Mutations at the interface between a minibinder and a bacterial polyketide cyclase family protein

The target is a bacterial protein of the polyketide cyclase / dehydrase and lipid transport family, or possibly one domain of it: MSKQLSAHVGIAATPERVWEVLTDLAAYPEWNPFIVRAEGAVGPGRRLTLTMQPVGGRAMTMRPRLIEVDAGRVLRWRGRLVMPGLMDAEHTFALQPQAGGTRLVQSETFRGILVPFVAASLDRSTLPAFAAMNEALKRRAEEPARTGAVAAGGTGSGTP

The starting design is a minibinder of 63 residues: KLSRKKRKEFRKFKKAVGKLVRAELRRLSREGYSDDERRELFSERIQFFQFIVDEYRKELEAQ

The two are predicted to dock like this:
Amino acid sequence: MSKQLSAHVGIAATPERVWEVLTDLAAYPEWNPFIVRAEGAVGPGRRLTLTMQPVGGRAMTMRPRLIEVDAGRVLRWRGRLVMPGLMDAEHTFALQPQAGGTRLVQSETFRGILVPFVAASLDRSTLPAFAAMNEALKRRAEEPARTGAVAAGGTGSGTP
Amino acid sequence: KLSRKKRKEFRKFKKAVGKLVRAELRRLSREGYSDDERRELFSERIQFFQFIVDEYRKELEAQ
């Protein structure tokens, strides 16, 4: 039994810039509304520690293994087989160059005998989280100089 | 809010998954993990249990 969920967004930034934001795990608490903390080294076979905070749900800590790290193109991880045959998940970020920037596709494949019992709920809870993360990633990637947003800093004479 | 029939289905599901999670915890106890490793692995299974039970409850509530 398997189920796939996906959400996409167009980002006005290069795939390389989107990749930079996506793989800067230490910065996730600054922008990511769903994966609120991320730790680990980004490389094939490496295990991450992710803290997920669903809206209205319990925080969860997971330790997926990176199974594909293709810079600027694909970041994919697989959840540990916590309960073999019951349910596992594989998460993919795919970056595609397009006119004006990058198309990001975030998807998840769930497999196991428990999937039919929760399939509709996964749609309702998980797709909005993916969409919110995609929008937050878009905003961060499109604003390369948030610290430089105070570009008029030379006018600092405005101190009261 | 769940109907009487759906509450019965929920409890049955929770009990069944709970048995499977407890069997997994017993299996892990037989492995040669350190205390810290064992604690993390137990936490993962318990979080999985909570996640699945919460999602199934939501599934039943939406019907």

The site on the target combines hydrophobic loop residues (Val82, Met83, Leu86, Met87, Leu114) with a helix bearing Phe117, Val118 and Ser121, and a strand bearing Met60 and Thr61, flanked by Arg58 and Arg63. The binder meets it mainly through its second helix, with support from the first. All structures and changes in binding described here are computed predictions, and none has been measured. Each trial mutates the best design so far, called the working design, and is compared with it.

Trial 1 combines E24D, R45K and E59K, and is predicted to be harmful. The binder's Glu59 lay against target Phe117, Val118 and Ala120 and hydrogen-bonded to the backbone there, whereas Lys59 only grazes target Pro116. Binder Lys45 keeps a backbone hydrogen bond to target Val82 without the packing, and Asp24 still meets that loop. Losing the anchor at position 59 is a plausible cause.

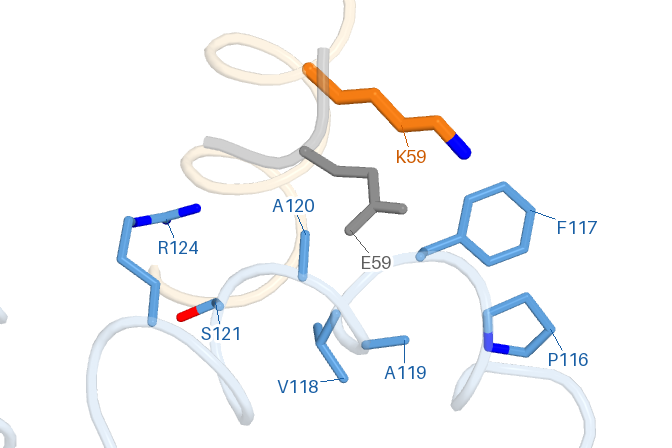
E59K near target Pro116, Phe117 and Ser121, with the old side chain gray, the new one orange and target residues blue. These views use one predicted model apiece and draw its polar contacts as dashes; only those that persist from model to model count as bonds in the text.

With V21F, F51L and A62I in trial 2, the modelled interaction gets much weaker. No reliable pose emerges, so only the old contacts offer clues. Binder Val21 and Ala62 were marginal, while Phe51 rested on target Met60 and Leu122. Leucine may fill that space poorly, though added bulk at the other positions could also matter.

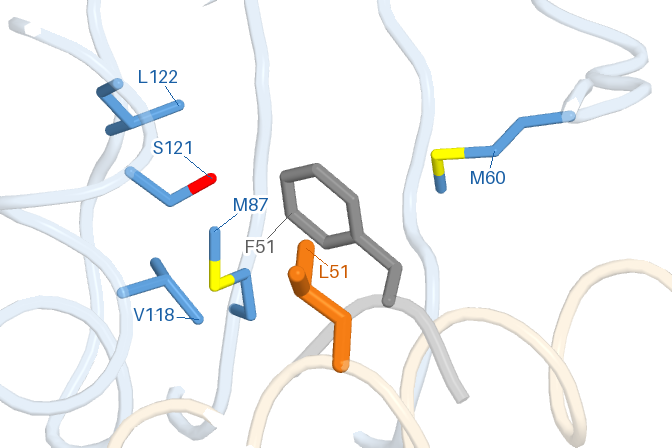
F51L beside target Met60, Val118 and Leu122.

Trial 3, with F13W, Y33R and E55W, is predicted to diminish binding greatly. The binder cannot be placed with confidence. Its Phe13 had contacted target Leu114 and Phe117, Glu55 had hydrogen-bonded to target Ser121, and Tyr33 had no lasting contact. Tryptophan may be too bulky at either interface position.

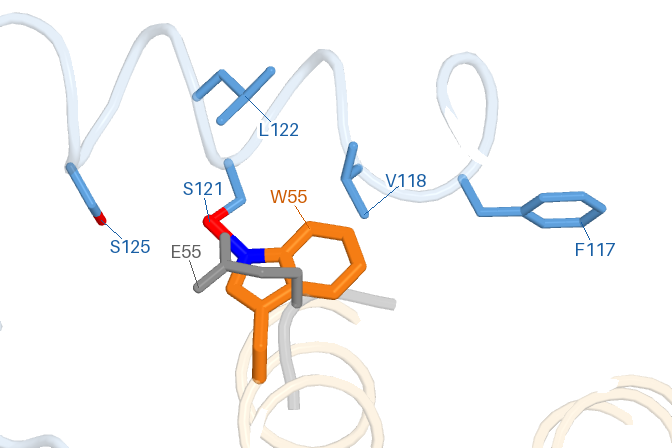
E55W beside target Val118, Ser121 and Ser125.

In trial 4, F13K, L20T and E44V are predicted to be very harmful, leaving the pose uncertain. Binder Phe13 and Leu20 had covered target Leu114, Phe117 and Leu86, a nonpolar surface that charged lysine and small, polar threonine probably suit less well. Binder Glu44 had only brushed the target.

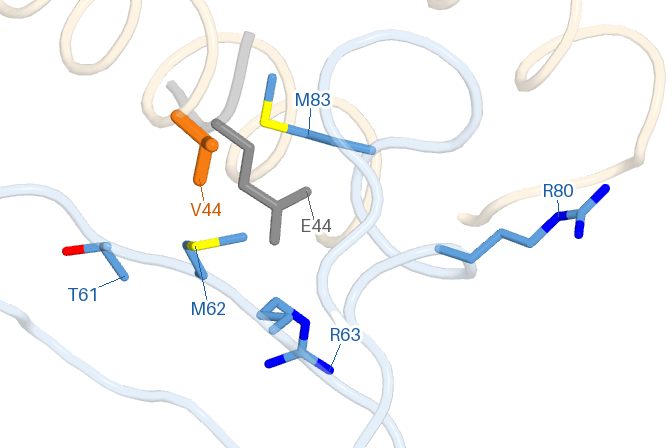
E44V near target Thr61, Met62 and Arg63.

Trial 5 introduces F48I, K58Y and E59D, and the modelled interaction gets weaker. Binder Phe48 reached target Val82, Met83, Met87 and Leu114, but the smaller Ile48 meets only Leu81. Binder Asp59 gives up the glutamate's contacts for a salt bridge to target Arg124, with which Tyr58 makes a backbone hydrogen bond. These polar gains apparently do not repay the lost packing.

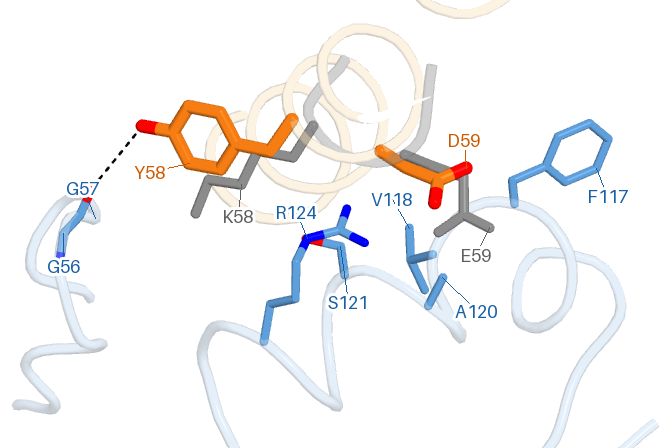
E59D and K58Y near target Phe117, Ser121 and Arg124.

Trial 6 brings R27W, R45H and I52V, which are predicted to boost binding. Binder Arg27, on the first helix, had no stable partner, whereas Trp27 lies against target Val82, Met83 and Pro84. The pose shifts: binder His45 meets target Leu81, Glu24 takes over the hydrogen bond to the target's Val82 backbone, and Val52 keeps target Leu114 while exchanging Met87 for Phe117. A broad indole ring covering a hydrophobic loop is an attractive explanation, although its effect is not isolated. All three mutations enter the working design.

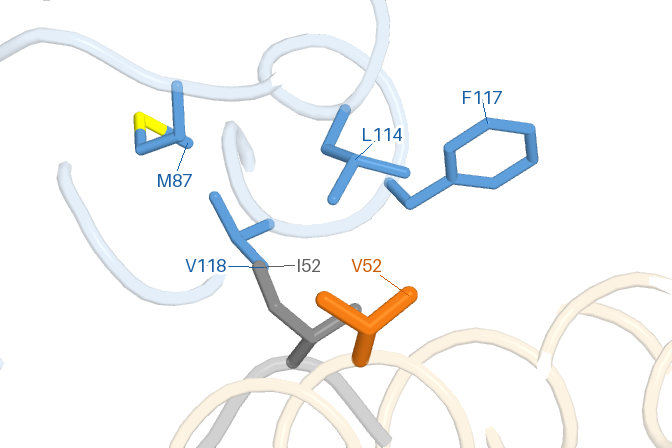
I52V among target Met87, Leu114, Phe117 and Val118.

L25R, D35P and V53I, in trial 7, are predicted to be very harmful, and no dependable pose results. None of the replaced binder residues touched the target steadily, so contacts do not explain this. An effect on the binder's own fold is possible.

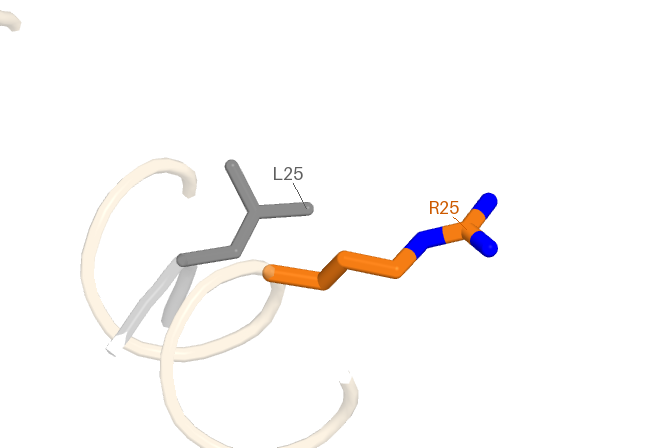
L25R laid onto the working design's pose, with no target residue near enough to draw.

In trial 8, E40Y, H45F and F48M make the modelled interaction much weaker. Binder Tyr40 lies against target Thr61 and Arg63 but cannot form the glutamate's salt bridge. Binder Phe45 loses hold of target Leu81, and Met48 keeps Leu81 while losing Met60, Met87 and Leu114. Both charge pairing and hydrophobic packing are reduced, and either could account for the result.

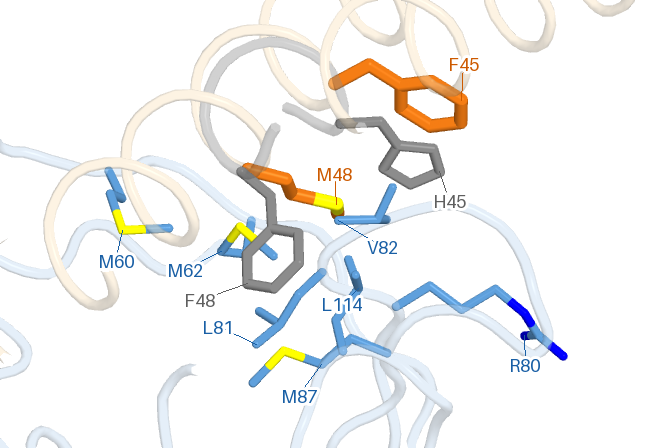
F48M and H45F near target Met60, Leu81, Met87 and Leu114.

Trial 9 tests Y33W, E44Q and D54E, and is predicted to be harmless but no improvement. Binder Gln44 preserves the hydrogen bond to the backbone of target Arg63 and packs along the adjoining strand, suggesting that a charge is unnecessary there in this pose. Binder positions 33 and 54 remain peripheral. The mutations are not carried forward.

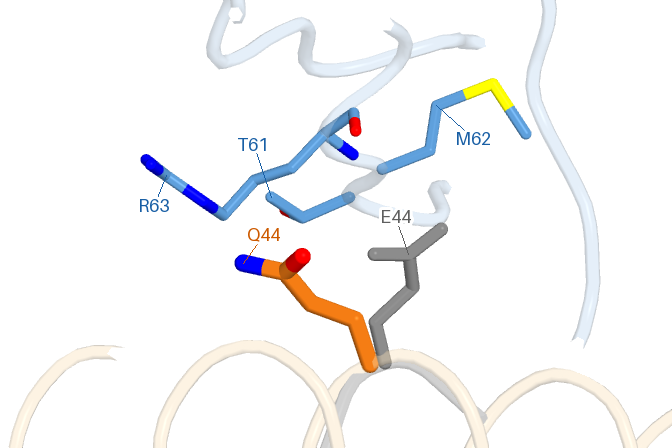
E44Q beside target Thr61, Met62 and Arg63.

Trial 10, combining E44D, F48N and V52S, is predicted to diminish binding sharply. The variant has no convincing placement. Binder Phe48 and Val52 had together covered a hydrophobic patch including target Leu81, Met87, Leu114 and Phe117, where burying polar asparagine and serine is probably costly. The shorter binder Asp44 might also miss the backbone of target Arg63.

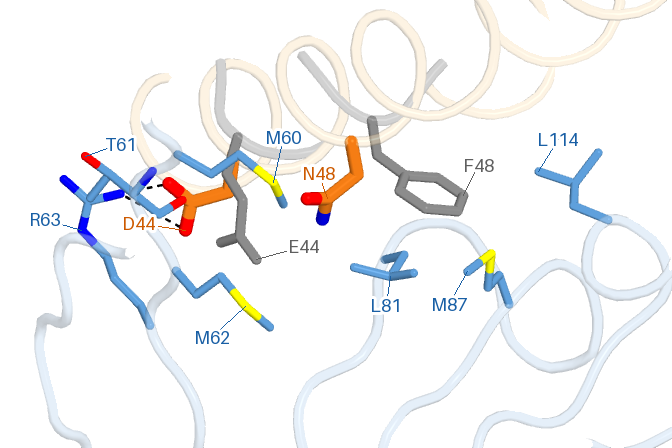
F48N and E44D near target Met60, Arg63, Leu81 and Met87.

The mutations of trial 11 are F13M, W27E and F48M, and the modelled interaction gets far weaker. Binder Glu27 loses the tryptophan's hold on target Val82, Met83 and Pro84, the pose moves, and binder Glu24 loses its hydrogen bond to target Val82. Both new methionines still pack broadly. This fits an important role for Trp27, though flexible methionines may also be poor substitutes for rigid rings.

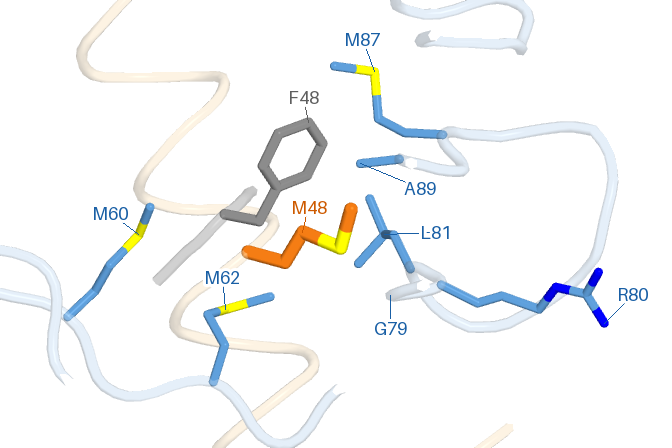
F48M among target Met62, Arg80, Leu81 and Met87.

In trial 12, A23L, H45F and F49I are predicted to be strongly harmful. Binder Phe49 spanned target Leu81, Leu86 and Leu114, while Ile49 scarcely reaches Leu114. Binder Leu23 and Phe45 retain their target partners, Met83 and Leu81, but Trp27 slips off target Val82. The missing ring at position 49 seems the likeliest cause.

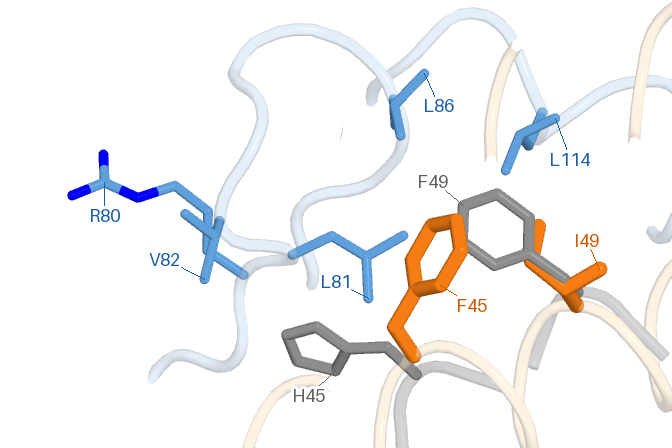
H45F and F49I near target Leu81, Leu86 and Leu114.

Trial 13 makes Y33L, F51M and E55I, which are predicted to diminish binding greatly. Binder Met51 holds none of the phenylalanine's contacts with target Met60, Val118 and Ser121. Binder Ile55 touches target Val118 but forfeits the salt bridge to Arg124. Either loss could matter, whereas binder position 33 had little contact to lose.

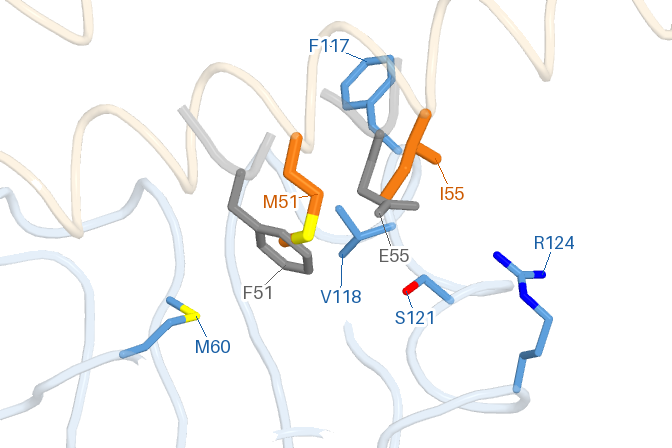
E55I and F51M near target Met60, Val118, Ser121 and Arg124.

With E24Y, Y33W and H45V in trial 14, the modelled interaction gets much weaker and the pose is unresolved. Binder Glu24 had hydrogen-bonded to the backbone of target Val82 and Met83, and His45 had rested on target Leu81. A bulky tyrosine probably cannot reproduce the carboxylate's fit to this loop. Y33W is less suspect, having been tolerated in trial 9.

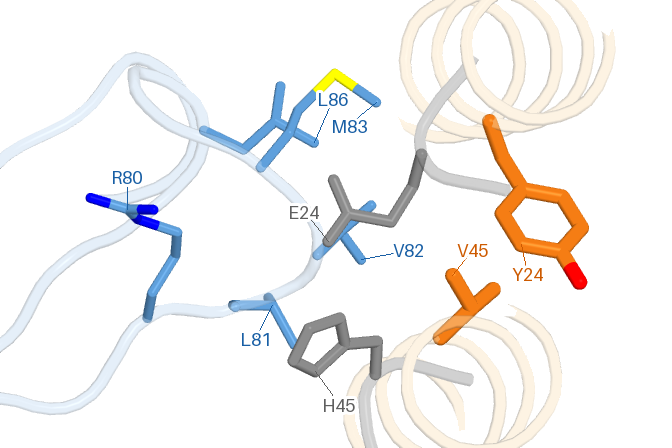
E24Y and H45V beside target Leu81, Val82 and Met83.

Trial 15, with A23L, L41N and D54Q, is predicted to be very harmful. Binder Leu23 still meets target Met83, and positions 41 and 54 are marginal before and after. Binder Glu40 loses packing against target Arg63, but such small contact changes do not explain so large an effect.

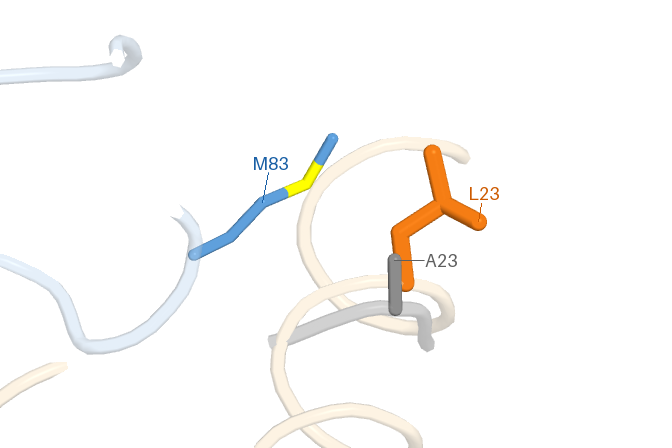
A23L beside target Met83.

In trial 16, E24D, L41W and Y56F are predicted to diminish binding severely, with no trustworthy pose. The mutations shorten the binder's link to the backbone of target Val82 and Met83, add bulk near target Arg47 and Arg63, and remove a hydroxyl from the ring against target Phe117. Their separate effects cannot be told apart here.

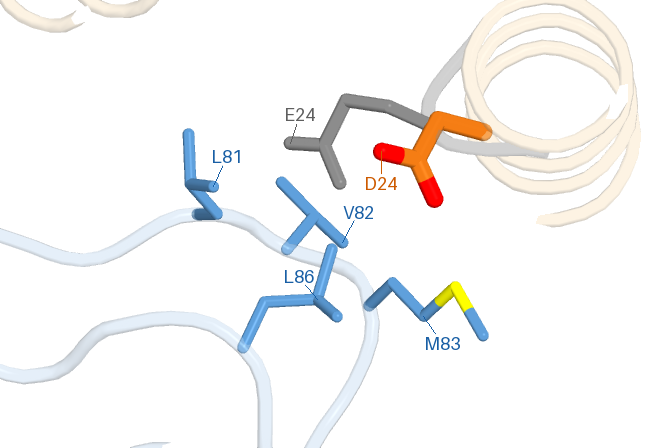
E24D laid onto the working design's pose, near target Leu81, Val82 and Met83.

Trial 17 joins E24D with L41R and Q47I, and the modelled interaction gets stronger. Binder Asp24 keeps a hydrogen bond to the backbone of target Met83. Binder Ile47 trades a backbone hydrogen bond at target Thr61 for packing against Arg58. Binder Arg41 lies against target Arg63 despite their like charges, and Glu44 gains a salt bridge to that arginine, which may offset the repulsion. Binder His45 and Phe48 also pick up target Val82 as Trp27 releases it. No mutation can be credited alone, but E24D is evidently acceptable in this company. All three are carried forward.

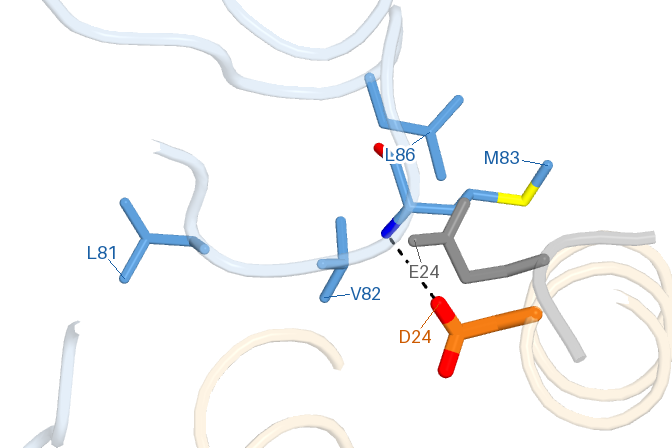
E24D beside target Val82, Met83 and Leu86.

F13L, E44K and E55L, in trial 18, are predicted to be very harmful, and the binder finds no well-defined position. Its Glu44 and Glu55 had paired with target Arg63 and Arg124. Both salt bridges become impossible, and Lys44 probably adds repulsion where binder Arg41 already adjoins target Arg63. Binder Leu13 also lacks the ring that met target Phe117.

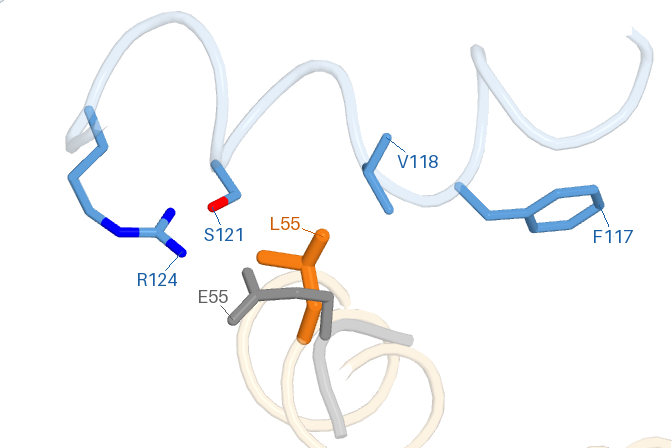
E55L laid onto the working design's pose, near target Val118, Ser121 and Arg124.

Trial 19 applies F48I, F51S and K58S, and the modelled interaction gets much weaker. Binder Phe51 bridged target Met60 and Val118, whereas Ser51 only skims target Arg58. Binder Ile48 still packs, but exchanges target Met87 for Met60. Removing binder Lys58 from beside target Arg124 should ease repulsion, yet apparently cannot make up for the missing rings.

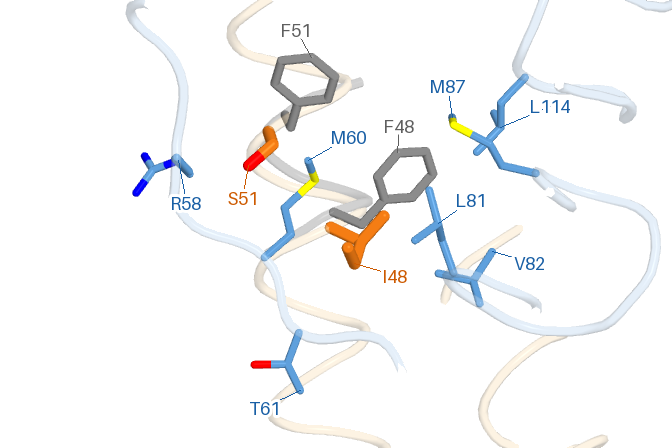
F48I and F51S near target Arg58, Met60, Leu81 and Met87.

The best design overall comes from trial 17. It carries E24D, W27 in place of the original arginine (R27W), L41R, R45H, Q47I and I52V, has a confidently modelled interface, and is predicted to bind far better than the starting design.

Its sequence is: KLSRKKRKEFRKFKKAVGKLVRADLRWLSREGYSDDERRERFSEHIIFFQFVVDEYRKELEAQ

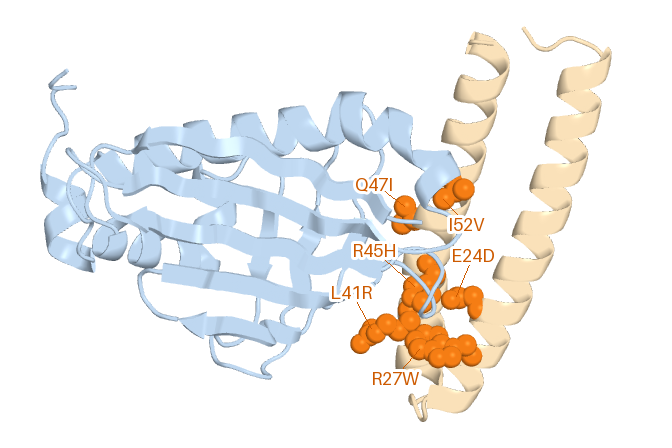
The whole final complex, with the target pale blue, the binder pale orange and the side chains that differ from the start as orange spheres.

For this target, the predictions favor an aromatic core on the binder's second helix. Phe48 covers target Leu81, Val82 and Met87, Phe49 covers target Val82, Leu86 and Leu114, and Phe51 covers target Met60 and Val118, with the small hydrophobic Val52 alongside. Every variant replacing one of these rings is predicted to bind less well, although each carries other mutations too. Around the core, the favored binder places Trp27 on target Met83 and Pro84, Leu20 on target Leu86 and Leu114, and Phe13 and Tyr56 on target Phe117.

At the edges, the predictions favor an acidic binder residue at position 24 to hydrogen-bond to the target's loop backbone, and glutamates at 40, 44 and 55 facing target Arg63 and Arg124, with glutamine tolerated at 44 in an earlier working design. They argue against smaller or polar replacements for the core rings, hydrophobic replacements for binder His45 or the edge acids, and new polar contacts gained at the expense of hydrophobic packing.